# Mutating a minibinder against a Ruminococcus protein adenylyltransferase

The target is a protein adenylyltransferase from Ruminococcus.

Target sequence: MPYDPTTANCYPNSAVLINKLGLRDDRTLMQAESYYSAMRLMELENGIKFENVDFDFYLSIHKYLFQDIYDWAGQIRTTNISKKGTCFCPYEFIRETGEAIFHKLKHNNYYKDVSERELPSCIAELFDSLNILHPFREGNGRTEKAFISALLKNIGYSIDFYNCDKDYLTIATIFAAQGVMDHLVDFFAENIELIGKIDR

Starting binder: MTEEERKERIREIYREMLEILEENPELFDPDDVEAFREYVESGSVDAGVFIEPIDGLMKGATKIPRLAQLIMDAFDLFD

All structures and binding changes here are computed predictions, unconfirmed by measurement.

## Along helices 3 and 4

Would you expect I51T to help the binder engage the target? No, it is predicted to hinder engagement severely. I51, in the binder's helix 3, rests against the target's F175 and Q178, whereas the threonine mutant cannot be placed reliably on the target. A polar hydroxyl probably suits this spot poorly.

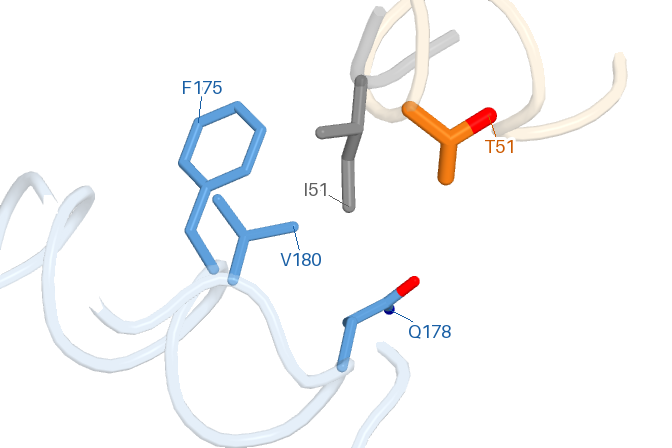
I51T beside the target's F175, Q178 and V180, with the old side chain gray, the new one orange and target residues blue. Throughout, dashed lines are the polar contacts of just the one model drawn; a bond that most other predictions lack is treated as absent in the text.

Is the I71L mutant a stronger or weaker binder than the starting design? A weaker one, by prediction. Both side chains touch the target's I171 from helix 4, but the binder's M72 and D76 stop nestling against target K84, even as binder M58 reaches target A172. Leucine's different branching may shift how the helix sits.

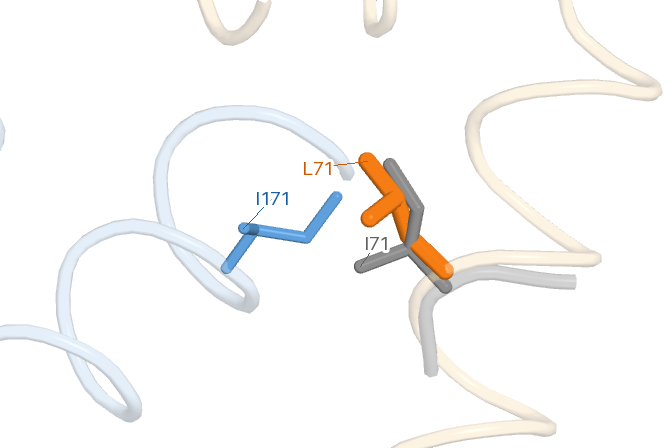
I71L next to the target's I171.

Would D55S change how the binder holds the target? No, modelled binding is essentially the same. Serine keeps the hydrogen bond that aspartate makes from helix 3 to the target's H183, so that bond appears not to need a charge.

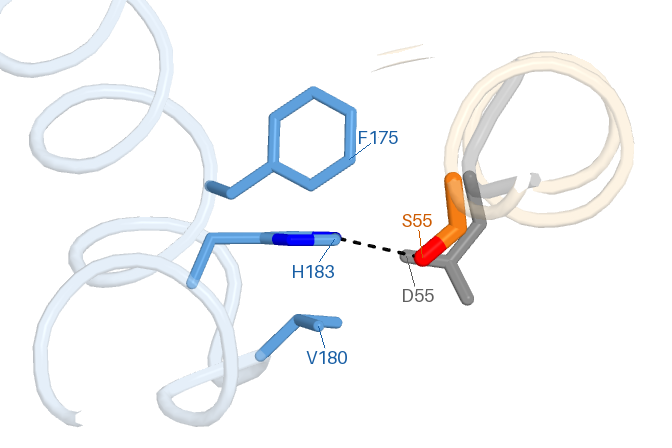
D55S with the target's F175, V180 and H183.

Does the binder attach better after M72K? No, it is expected to attach about as before. In helix 4, methionine lies against the target's K84, T170 and I171. Lysine keeps only I171 of these and adds a salt bridge to target D167, while binder F75 loses its backbone hydrogen bond to target G85. The gains and losses may cancel.

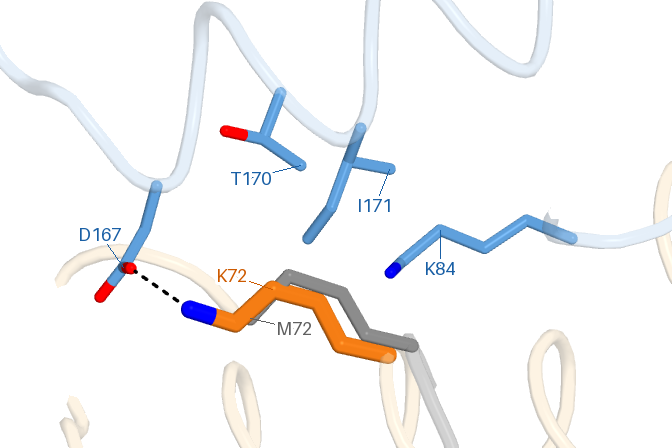
M72K among the target's K84, D167, T170 and I171.

## Helix 3 and its surroundings

Will the target be bound less tightly after G56P? No, it is predicted to be bound more tightly, and this mutant becomes the working design. Neither residue makes lasting contact with the target. Binder M58 gains target A172, but binder T62, M72 and F75 lose links to target D165, K84 and G85, respectively. The contacts do not explain the gain, though proline may usefully restrict a backbone that glycine leaves flexible.

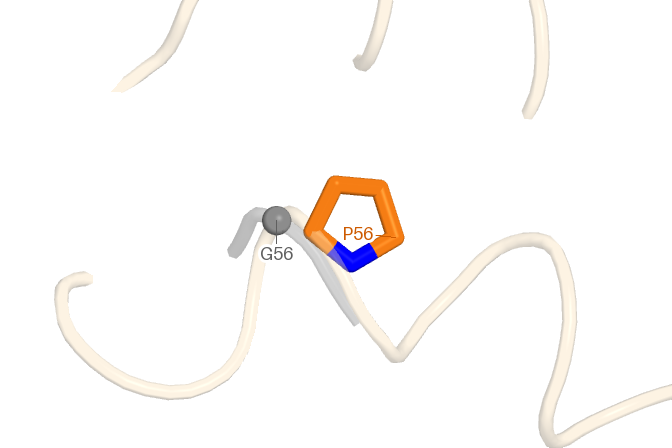
G56P, with no target residue near enough to draw.

Would you expect I54F+D55S to help engagement? Yes, the prediction improves, and both mutations join the working design. F54 only grazes the target's F175, which I54 leaned on. S55 gives up aspartate's contact with that ring, but keeps the hydrogen bond to target H183 and adds one involving the backbone. Binder I51 also reaches target V180, while binder M72 leaves target T170. Since the mutations arrive together, neither can take the credit alone.

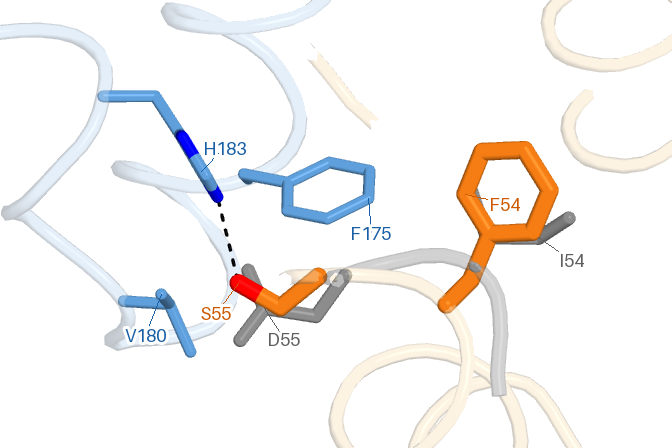
I54F+D55S near the target's F175, V180 and H183.

Does I51V make a stronger or weaker binder than the working design? A stronger one, as computed, so valine is kept. It touches the target's F175, Q178 and V180 just as isoleucine does, and now binder F54 settles against F175 and binder F75 meets Q178. A smaller side chain that is still nonpolar may let its neighbors draw closer.

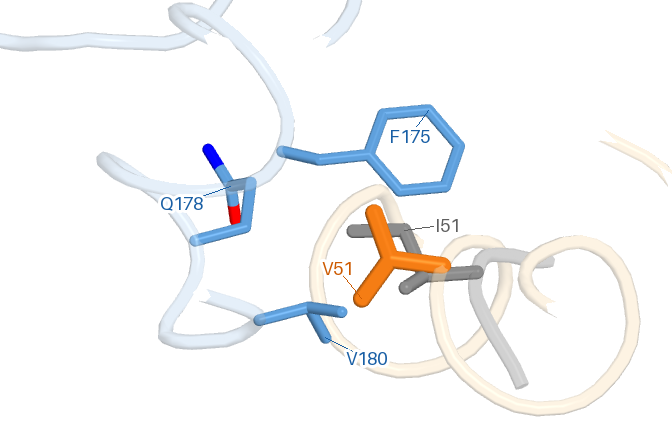
I51V against the target's F175, Q178 and V180.

## Facing the target's D167, Y168 and I171

Would A68E make any difference to binding? Yes, predicted binding is far weaker. A68, in helix 4, sits against the target's D167. Glutamate also reaches target I171, but brings a negative charge close to both D165 and D167, making repulsion a likely cause. Binder M72 also shifts from I171 to target K84 and T170, and binder F75 loses target Q178.

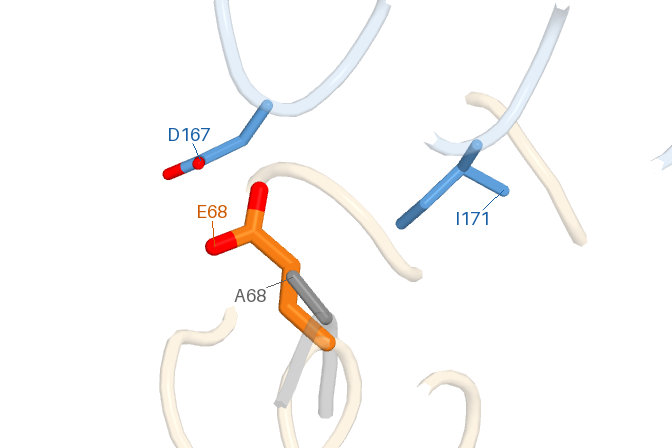
A68E beside the target's D167 and I171.

Does the binder attach better with M58L? No, the model has it attaching about as before, and methionine stays. From helix 3, M58 spans the target's Y168, I171, A172, F175 and H183. Leucine keeps all but A172, and binder T62 picks up I171. Either hydrophobic side chain seems able to cover this patch.

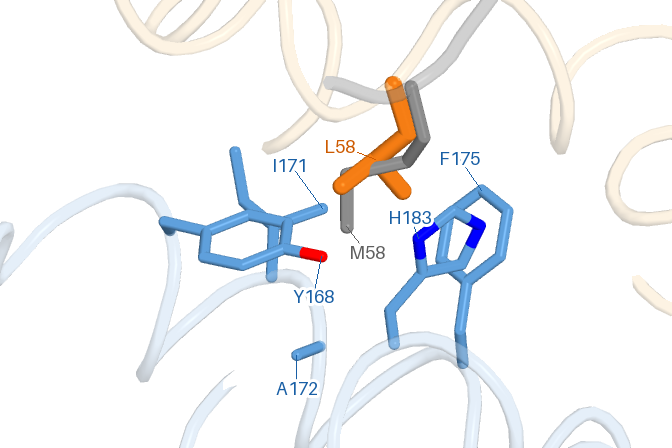
M58L amid the target's Y168, I171, A172, F175 and H183.

## Around the target's F175 and Q178

Will the target be held less tightly after S55D? Yes, much less tightly, according to the prediction. Aspartate keeps a hydrogen bond to the target's H183 and touches F175, but the backbone bond to H183 disappears, as does binder F75's contact with target Q178. These two residues performed alike in the starting design, so the preference for serine seems to depend on the surroundings, which now include V51, F54 and P56.

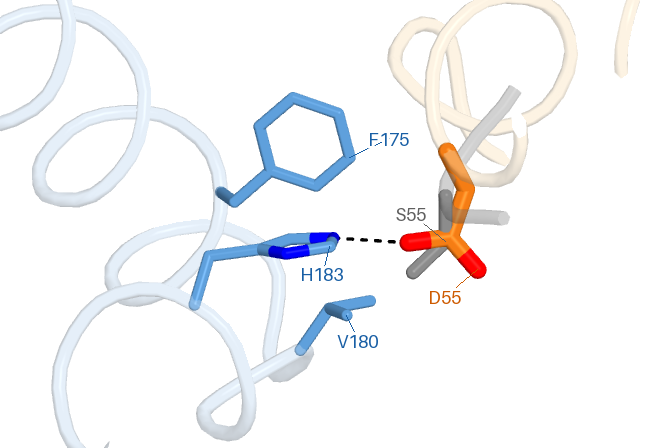
S55D with the target's F175, V180 and H183.

Would you expect V51T to help engagement? No, it should hinder it greatly in the model. Valine's fit against the target's F175, Q178 and V180 gives way to a complex with no dependable arrangement. Threonine is nearly valine's shape, with a hydroxyl replacing a methyl group, which points to polarity as the problem.

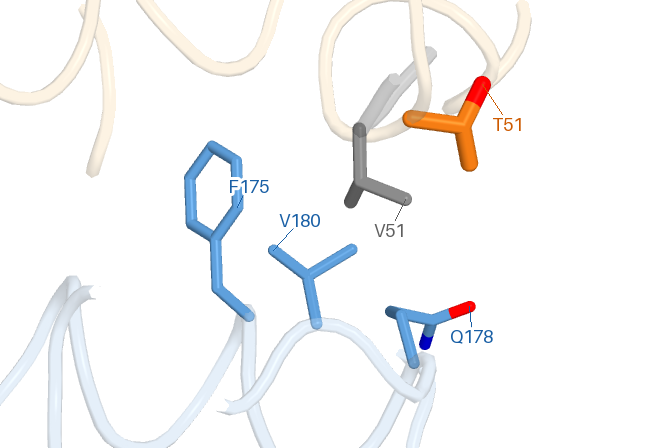
V51T facing the target's F175, Q178 and V180.

Is the F75Y mutant a stronger or weaker binder than the working design? A far weaker one, by prediction. F75, in helix 4, lies against the target's K84, I174, F175 and Q178 and makes a backbone hydrogen bond with G85. Tyrosine still touches K84, G85 and I174 and forms hydrogen bonds to target T86 and Q178, but loses the backbone bond and F175. Binder F54 loses F175 too, although binder S55 now touches it. Accommodating the hydroxyl may cost more than the new bonds repay.

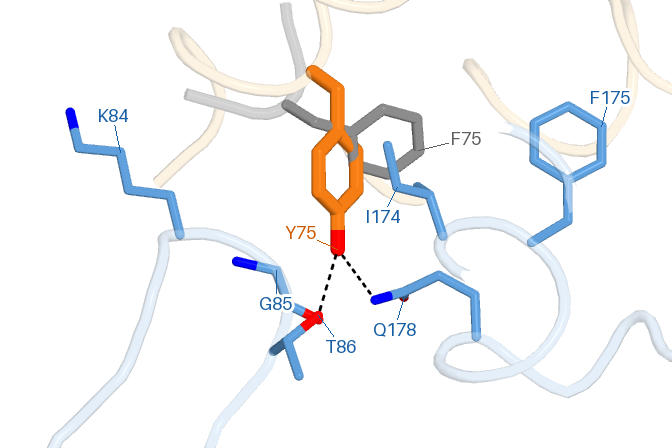
F75Y among the target's K84, G85, T86, I174, F175 and Q178.

Would F75R change binding? Yes, it is expected to weaken it sharply. The model finds no convincing placement for this mutant, so its contacts cannot be read. Arginine probably makes a poor substitute for a nonpolar ring beside the target's I174 and F175, and its positive charge could be unwelcome near target K84.

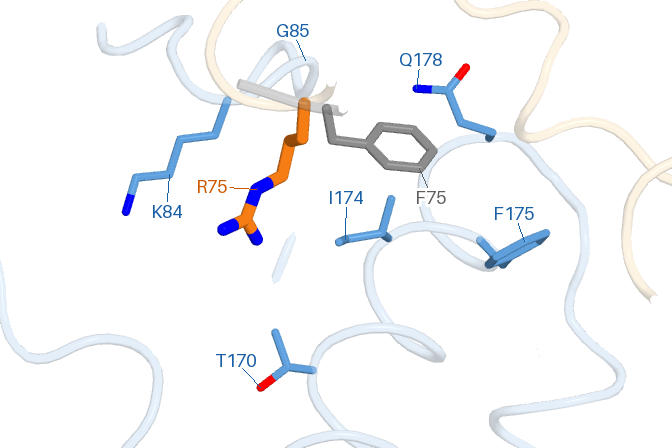
F75R with the target's K84, G85, T170, I174, F175 and Q178.

Does the binder attach better after V51T+M72I? No, its predicted attachment is much poorer. I72 preserves methionine's contact with the target's I171, but T51 merely brushes V180, losing F175 and Q178, and binder F54 also leaves F175. V51T alone is already very damaging, so this says little about isoleucine except that it offers no rescue.

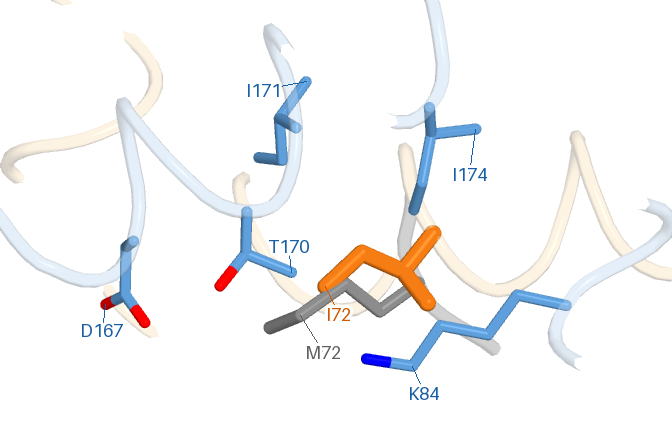
The M72I mutation near the target's K84, D167, T170, I171 and I174.

Will the target be bound less tightly after V51T+F54M? Yes, computed binding falls steeply. T51 keeps only the target's V180, M54 scarcely reaches the F175 ring that F54 rested on, and binder A68 parts from target D167. Threonine could account for the drop, leaving methionine's own effect unknown.

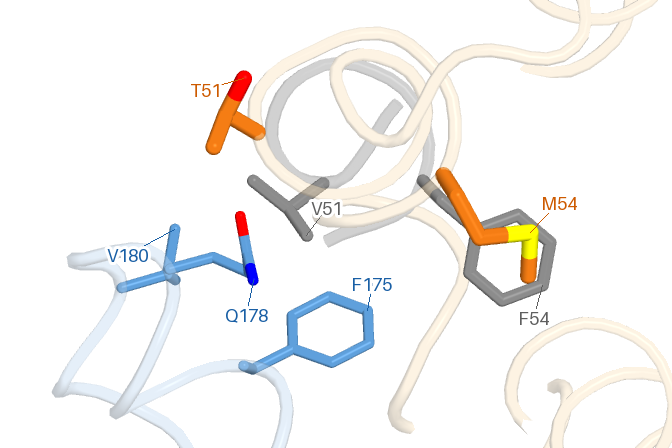
V51T+F54M beside the target's F175, Q178 and V180.

## What this target wants

The best design is I51V+I54F+D55S+G56P, predicted to bind far better than the start, with a confidently modelled interface.

Final binder: MTEEERKERIREIYREMLEILEENPELFDPDDVEAFREYVESGSVDAGVFVEPFSPLMKGATKIPRLAQLIMDAFDLFD

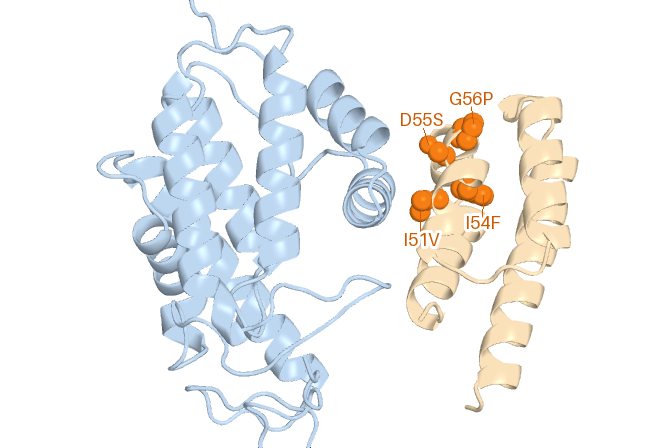
The final complex, with the target pale blue, the binder pale orange and side chains that differ from the start as orange spheres.

The predictions favor nonpolar cover for the target's F175, supplied by the binder's F50, V51, F54, M58 and F75. Position 51 does best with valine, and position 75 with phenylalanine. Position 58 takes methionine or leucine. Against target I171, binder position 71 prefers isoleucine to leucine, while position 72 tolerated lysine in the starting design.

Around this core, the predictions favor serine at binder position 55, hydrogen bonding to target H183, proline at 56, and a small, uncharged alanine at 68 beside target D167. The binder's K59 and D76 form modelled salt bridges with target E190 and K84, and T62 rests on target Y168, though none of these binder positions was varied.

The predictions disfavor threonine at 51, tyrosine or arginine at 75, glutamate at 68, and aspartate at 55 once the neighboring mutations are in place. Across these mutants, preserving the nonpolar fit around F175 appears to matter more than adding polar contacts.